# Reading an interface: a minibinder for a SufE family protein

A tyrosine flanked by acidic side chains marks this largely helical site on a SufE family protein from unclassified Chloroflexota. The binder is a 64-residue minibinder. Every structure and binding effect here is a computational prediction, with no experimental measurement behind it.

Target sequence: MTQLPARLQEIVEDFSYCEGQEKLEYLLQFAESLPPLPEWLYDKRDQMDHVHECMTPVFVYAEEKNGRLTFHFDIPPESPTVRGYAAILQQGLQGVTPTELLAIPDDFYYQMGLQHVLSAQRLNGISAILAHMKALAQDIQSR

Starting binder: MKFTKEDLKFMEKLVNKHYFKLAVRVHVRKAVFKTGATDPKEIEEIYKEVQRRLLIEAVKKKRQ

Predicted complex (target, then binder):
């Protein structure tokens, strides 16, 4: 079975205990927990990576300290499903190394069962977020 | 962890929120599955412990 960072695995497992539309409700709860950008990023939005596959404006920034990553997201409050997924990634991947992030299967979100509660268009958008984060991690790792 | 009067008020309001009740329900299902509990008294104790744990986590998050 796929090995995920411990916190992300815990969240994925919690979703397996959500029934039907509870998966969407639980995802939206995570949306409430997505923090705003830290103030030091306010003037650096042009340095954030644009996840253009999403129909709404989604921007991500990879902060690196001592080989470990923290991701920051700028996503409008009108996009709660995307915000929820970003919050899950932010919490579940807090402090991972680039190597650990790159080892995560691209399709791990199917383990959460989100395909049963989100449209195909929404699924395409959220899958792109992880791909962009991996690209940022590769850039950091190659430096 | 010591709770202030404000923490207790926060927890009293939180226990009735739909999203909190959902989180409790999800974690109770997980705990029941993992322990194999079938006795109603045992399941009630699991519920109380899950709720207590989630309330503590919510207070910690609110405090930063």
């Amino acid at each position: 079975m796929t090995q995920l960072p411990a916190r992300l695995q815990e969240i994925v497992e919690d979703f397996s205990y959500c029934e039907g539309q509870e998966k969407l409700e639980y995802l939206l709860q995570f949306a409430e927990s997505l923090p705003p950008l830290p103030e030091w990023l306010y003037d650096k939005r042009d340095q954030m990576d644009h996840v253009h596959e999403c129909m709404t404006p989604v921007f991500v920034y990879a902060e690196e300290k001592n080989g470990r990553l923290t991701f920051h997201f700028d996503i409008p409050p009108e996009s709660p499903t995307v915000r929820g997924y970003a919050a899950i990634l932010q919490q579940g991947l807090q402090g991972v190394t680039p190597t650990e992030l790159l080892a995560i299967p691209d399709d791990f979100y199917y383990q959460m069962g989100l395909q049963h509660v989100l449209s195909a268009q929404r699924l395409n958008g959220i899958s792109a977020i992880l791909a962009h984060m991996k690209a940022l991690a590769q850039d950091i790792q190659s430096r | 962890m010591k709770f202030t009067k404000e923490d207790l008020k926060f927890m009293e309001k939180l226990v009735n929120k739909h999203y909190f009740k959902l989180a409790v329900r999800v974690h109770v299902r997980k705990a029941v599955f993992k322990t194999g509990a079938t006795d109603p008294k045992e399941i009630e104790e699991i519920y109380k412990e899950v709720q207590r744990r989630l309330l503590i986590e919510a207070v910690k998050k609110k405090r930063q």

The binder meets the site with its second helix. Each candidate carries mutations made in the parent, meaning the best design so far, and is compared with it. Mutated residues always belong to the binder.

## Candidate 1

What does R25->A do to the starting design?

Result: It is predicted to destabilize the complex. Binder R25 forms a salt bridge with target E22, and with alanine there the binder cannot be placed reliably. As this is the only mutation, the arginine itself matters, probably because its positive charge complements the acidic surface.

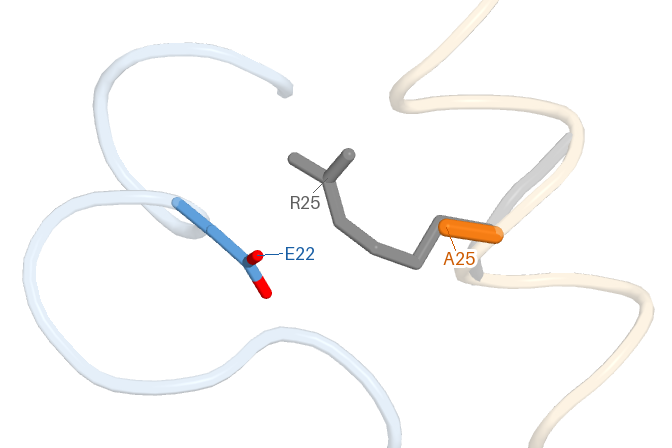
R25->A near target E22, overlaid on the parent's pose, with the old side chain gray, the new one orange and target residues blue. The close-ups each come from a single predicted structure, whose polar contacts are dashed; the text counts only contacts that most of the models share.

## Candidate 2

How does Y19->L/A23->H/V26->W fare?

Result: This candidate ranks lower, and its position on the target is uncertain. In the parent, Y19 lies against target Q29, A23 grazes target Y26, and V26 nestles among target D14, Y17 and C18. Tryptophan may be too large for the valine's space, though any of the three mutations could contribute.

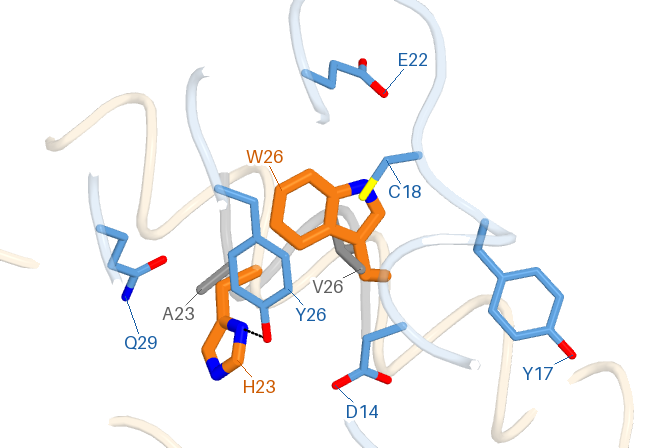
V26->W and A23->H, with target D14, Y17, C18 and Y26.

## Candidate 3

What follows from F3->L/Y19->H/A23->V?

Result: The combination is predicted to stabilize the complex and becomes the parent. H19 keeps the tyrosine's packing against target Q29 and adds a hydrogen bond to it. V23 rests on target Y26, which alanine hardly reached. Loop position 3 makes no lasting contact before or after. A new polar link and fuller packing plausibly help, but their shares cannot be separated.

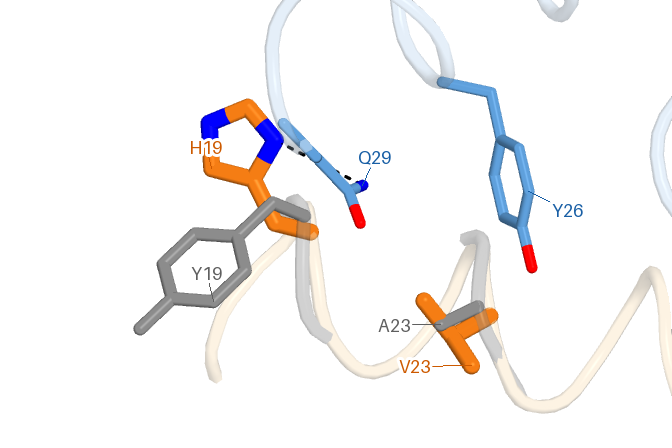
Y19->H and A23->V beside target Y26 and Q29.

## Candidate 4

Where does H19->Y/L22->Q/F33->N rank?

Result: Far lower, with no dependable binding mode. The mutations replace the histidine bonded to target Q29, the leucine lying across target E22, E25 and Y26, and the phenylalanine against target Y17. The starting design already accommodated Y19, so the two polar substitutions, which give up hydrophobic surface, are likelier causes.

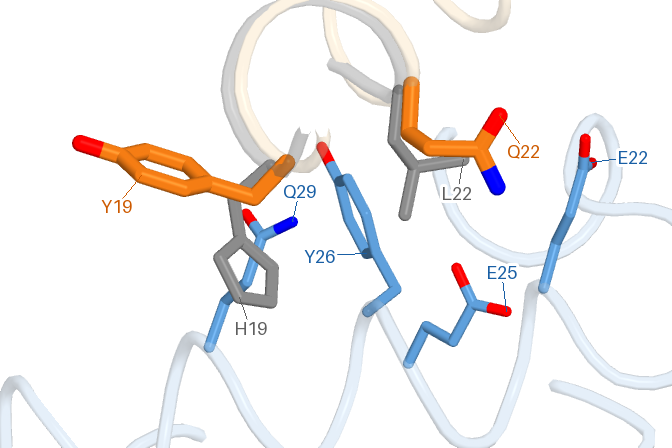
H19->Y and L22->Q on the parent's pose, with target E22, E25, Y26 and Q29.

## Candidate 5

What is the effect of H19->Q/V23->H/R29->Y?

Result: It is predicted to destabilize the complex severely, leaving the arrangement unresolved. The parent's R29 hydrogen-bonds to the backbone of target Y17, packs against Y17 and E19, and forms salt bridges with target E19 and E22. Tyrosine cannot supply that charge. The fit of H19 to target Q29 and of V23 to target Y26 may suffer too.

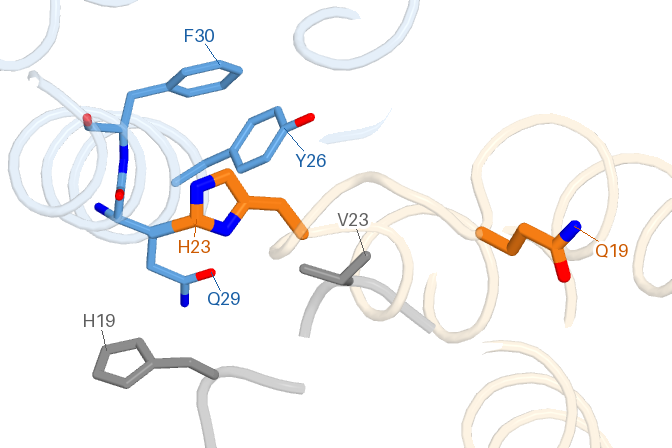
V23->H and H19->Q near target Y26, Q29 and F30.

## Candidate 6

How does L22->F/V23->L/R25->G compare with the parent?

Result: It ranks much lower, and no trustworthy pose emerges. Glycine removes the salt bridge to target E22, as alanine did in candidate 1, and tends to weaken helices. The larger side chains at 22 and 23 might also crowd target Y26, which both parent residues touch.

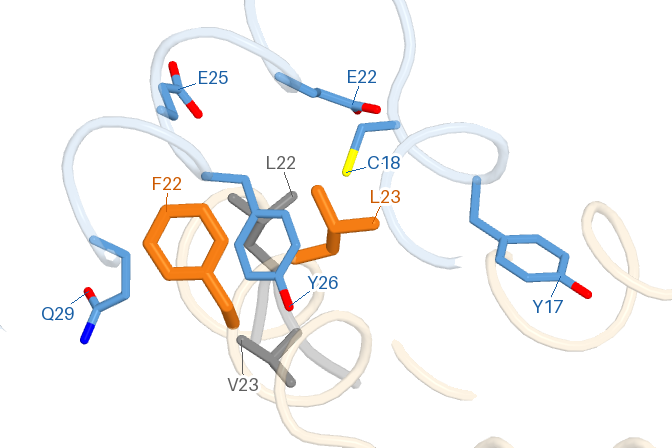
L22->F and V23->L, with target E22, E25, Y26 and Q29.

## Candidate 7

What happens with V23->Y/V26->W/K30->N?

Result: A large destabilization of the complex is predicted, with the binder's placement in doubt. Both of the parent's valines touch target Y26, and V26 also meets target D14, Y17 and C18, so two big rings may not fit. Asparagine also gives up the charge of K30, which pairs with target D14 while lying along E13 and Y17.

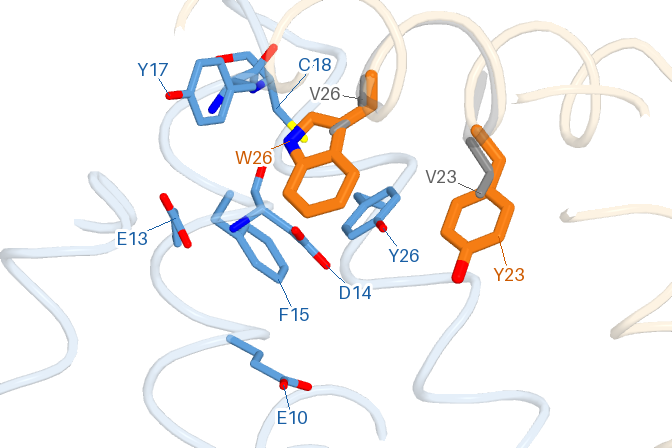
V26->W and V23->Y on the parent's pose, among target D14, Y17, C18 and Y26.

## Candidate 8

What does F33->D do on its own?

Result: It ranks higher and is carried forward. Phenylalanine only packs against target Y17, whereas aspartate stays in contact and adds a hydrogen bond. Tyrosine offers a hydroxyl as well as a ring, so it can take a polar partner. The gain belongs to this one mutation, and the new bond is its likely source.

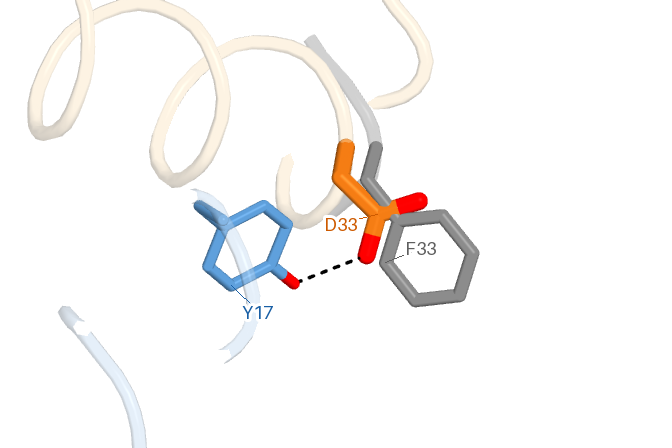
F33->D next to target Y17.

## Candidate 9

How does the complex respond to R25->V/R29->T/K34->Q?

Result: The candidate ranks far below the parent and lacks a reliable pose. All three positions lose their positive charge: R25 had paired with target E22, R29 with target E19 and E22, and K34 with target E13. Neutral replacements presumably leave those glutamates without partners.

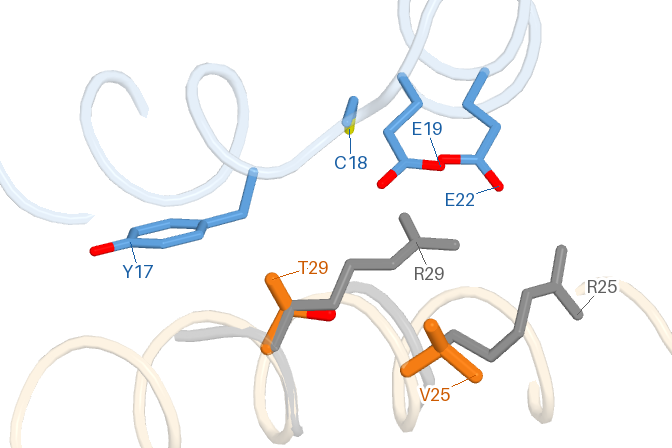
R29->T and R25->V on the parent's pose, near target Y17, E19 and E22.

## Candidate 10

What comes of K17->N/K60->A/K61->R?

Result: These mutations are predicted to stabilize the complex and are kept. Binder position 17 is in a loop, while 60 and 61 are in the third helix, and none holds a steady target contact before or after. Elsewhere, binder V23 gains packing against target Q29. That hints at a small shift in seating, but the contacts give no direct explanation.

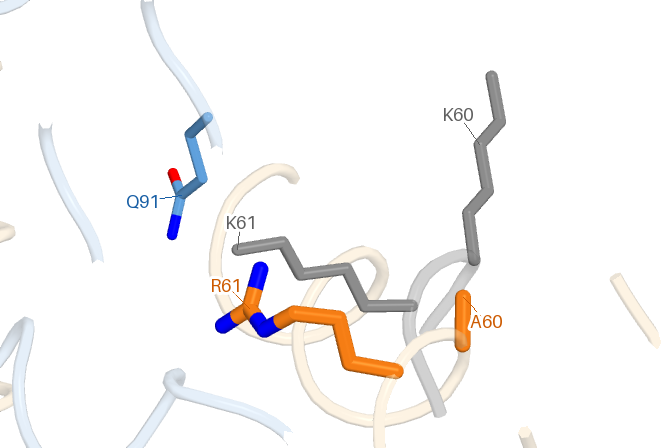
K61->R and K60->A, with target Q91.

## Candidate 11

How does V23->M/H27->F/R29->Q perform?

Result: It ranks much lower, without a credible docked arrangement. In the parent, V23 sits against target Y26 and Q29, while H27 only brushes target D14 and Y26. Glutamine at 29 can still donate hydrogen bonds but cannot form salt bridges with target E19 and E22. That is a plausible cause, although the other two mutations may add to it.

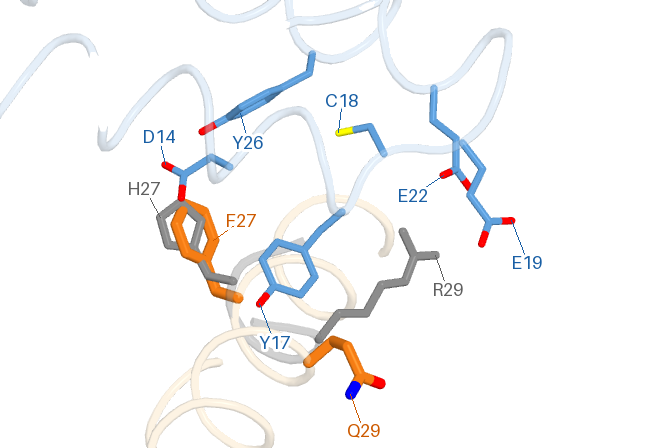
R29->Q and H27->F, with target D14, Y17, E19, E22 and Y26.

## Candidate 12

What is the outcome of L22->K/V26->I/D33->I?

Result: The set is predicted to destabilize the complex greatly, and the pose becomes uncertain. Lysine might seem suited to target E22 and E25, but it replaces a leucine that also covers target Y26. Isoleucine at 26 adds bulk beside target D14, Y17 and C18, and at 33 it cannot keep the hydrogen bond to target Y17. Their separate effects are unknown.

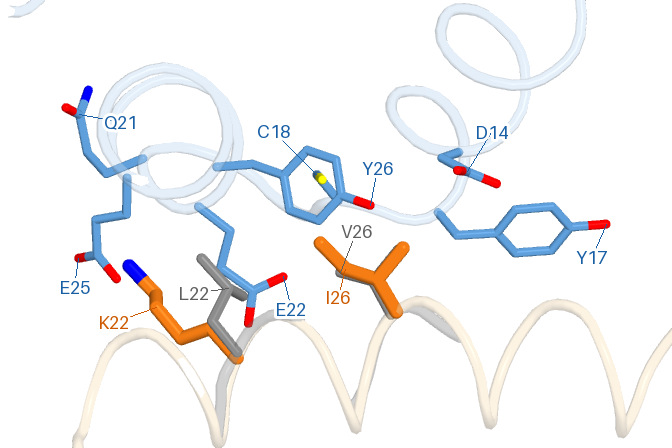
V26->I and L22->K on the parent's pose, with target D14, Y17, C18, E22, E25 and Y26.

## Candidate 13

What does L22->G do alone?

Result: It ranks far lower, with no convincing placement on the target. Glycine strips away the side chain that spans target E22, E25 and Y26, and may loosen the helix as well. This isolates position 22 as important. Leucine probably suits it because even glutamates have nonpolar stems to pack against.

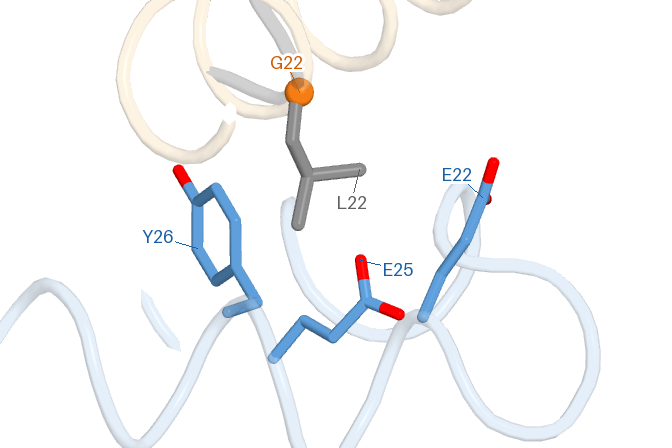
L22->G on the parent's pose, facing target E22, E25 and Y26.

## Candidate 14

Where does L8->K/V32->A/E42->A stand?

Result: It ranks higher and takes over as the parent. The mutations fall in the first, second and third helices respectively, and neither the old nor the new residues touch the target consistently. An effect on the binder's fold or overall charge is possible, but the contacts do not account for the gain.

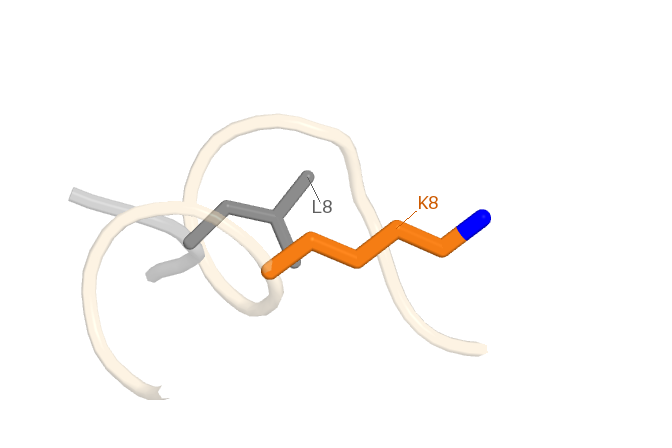
L8->K, with no target residue near enough to draw.

## Candidate 15

What does H19->W/R29->K/K30->Y do to the complex?

Result: Strong destabilization is predicted, and the binding mode is unclear. In this parent, H19 packs against target Q29 and hydrogen-bonds to target E32, while K30 bridges to target E13 and D14. Tryptophan may not fit, and tyrosine drops the charge. Lysine at 29 stays positive but lacks arginine's broad bonding group, so it may not engage target Y17, E19 and E22 at once.

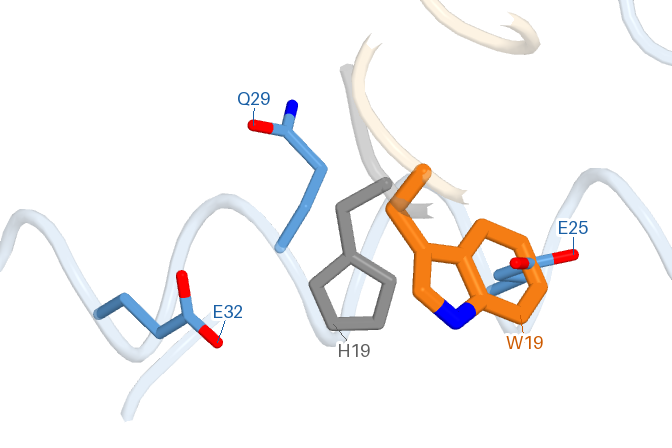
H19->W on the parent's pose, near target E25, Q29 and E32.

## Candidate 16

How does V23->T/R29->F/K34->Y rank?

Result: Far beneath the parent, with no pose that can be trusted. Aromatic rings replace the charges that paired with target E19 and E22 (from R29) and target E13 (from K34). Threonine keeps valine's shape but brings a hydroxyl to the packing against target Y26 and Q29. The lost salt bridges seem the likelier explanation.

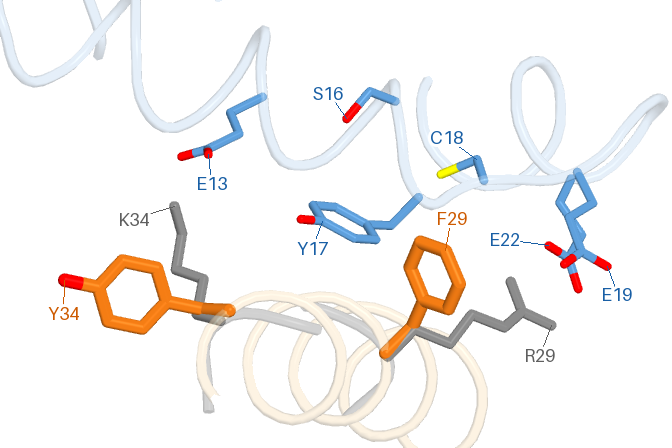
R29->F and K34->Y on the parent's pose, with target E13, Y17, E19 and E22.

## Candidate 17

What is the effect of K9->E/E49->A/K62->R?

Result: The trio is predicted to stabilize the complex and is retained. Position 9 in the first helix and positions 49 and 62 in the third have no persistent target contact in either design. Binder H19, however, gains packing against target L28 and E32. Any link between these mutations and that closer fit is presumably indirect.

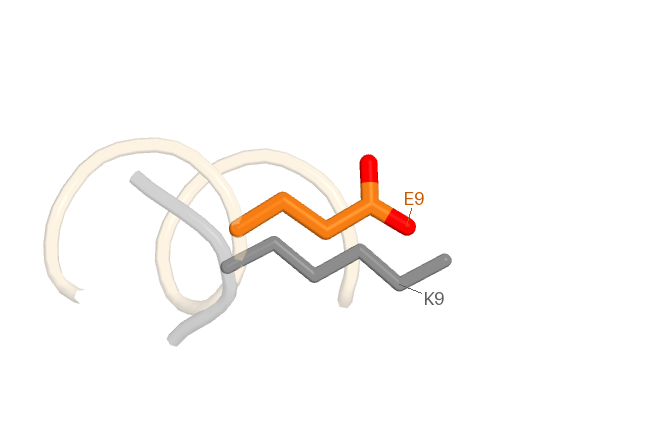
K9->E, with no target residue close enough to show.

## The best design

Candidate 17 is the best overall, combining the mutations of candidates 3, 8, 10, 14 and 17. It ranks far higher than the starting design, and its interface is predicted with confidence.

Final binder: MKLTKEDKEFMEKLVNNHHFKLVVRVHVRKAADKTGATDPKAIEEIYKAVQRRLLIEAVARRRQ

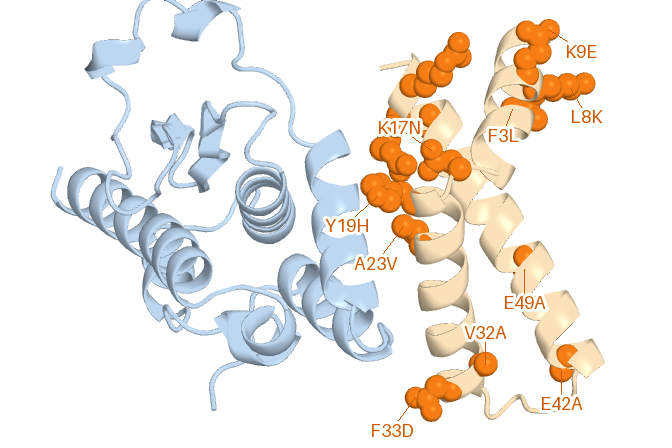
The whole final complex, with the target pale blue, the binder pale orange and side chains that differ from the start as orange spheres.

## What this target wants

The predictions favor a helix with a compact hydrophobic center: binder L22 across target E22, E25 and Y26, V23 against target Y26 and Q29, and V26 among target D14, Y17, C18 and Y26.

Around that center they favor positive side chains. Binder R25 pairs with target E22, R29 with E19 and E22, K30 with E13 and D14, and K34 with E13. Hydrogen bonds complete the modelled interface, from binder H19 to target E32, H27 to target Y26, and D33 and R29 to target Y17.

Single mutations support L22, R25 and D33 most directly, while the other preferences rest on contacts and combined changes. The predictions argue against trimming away L22 or R25. More tentatively, they disfavor replacing R29, neutralizing K30 or K34, and putting large rings at 23 or 26.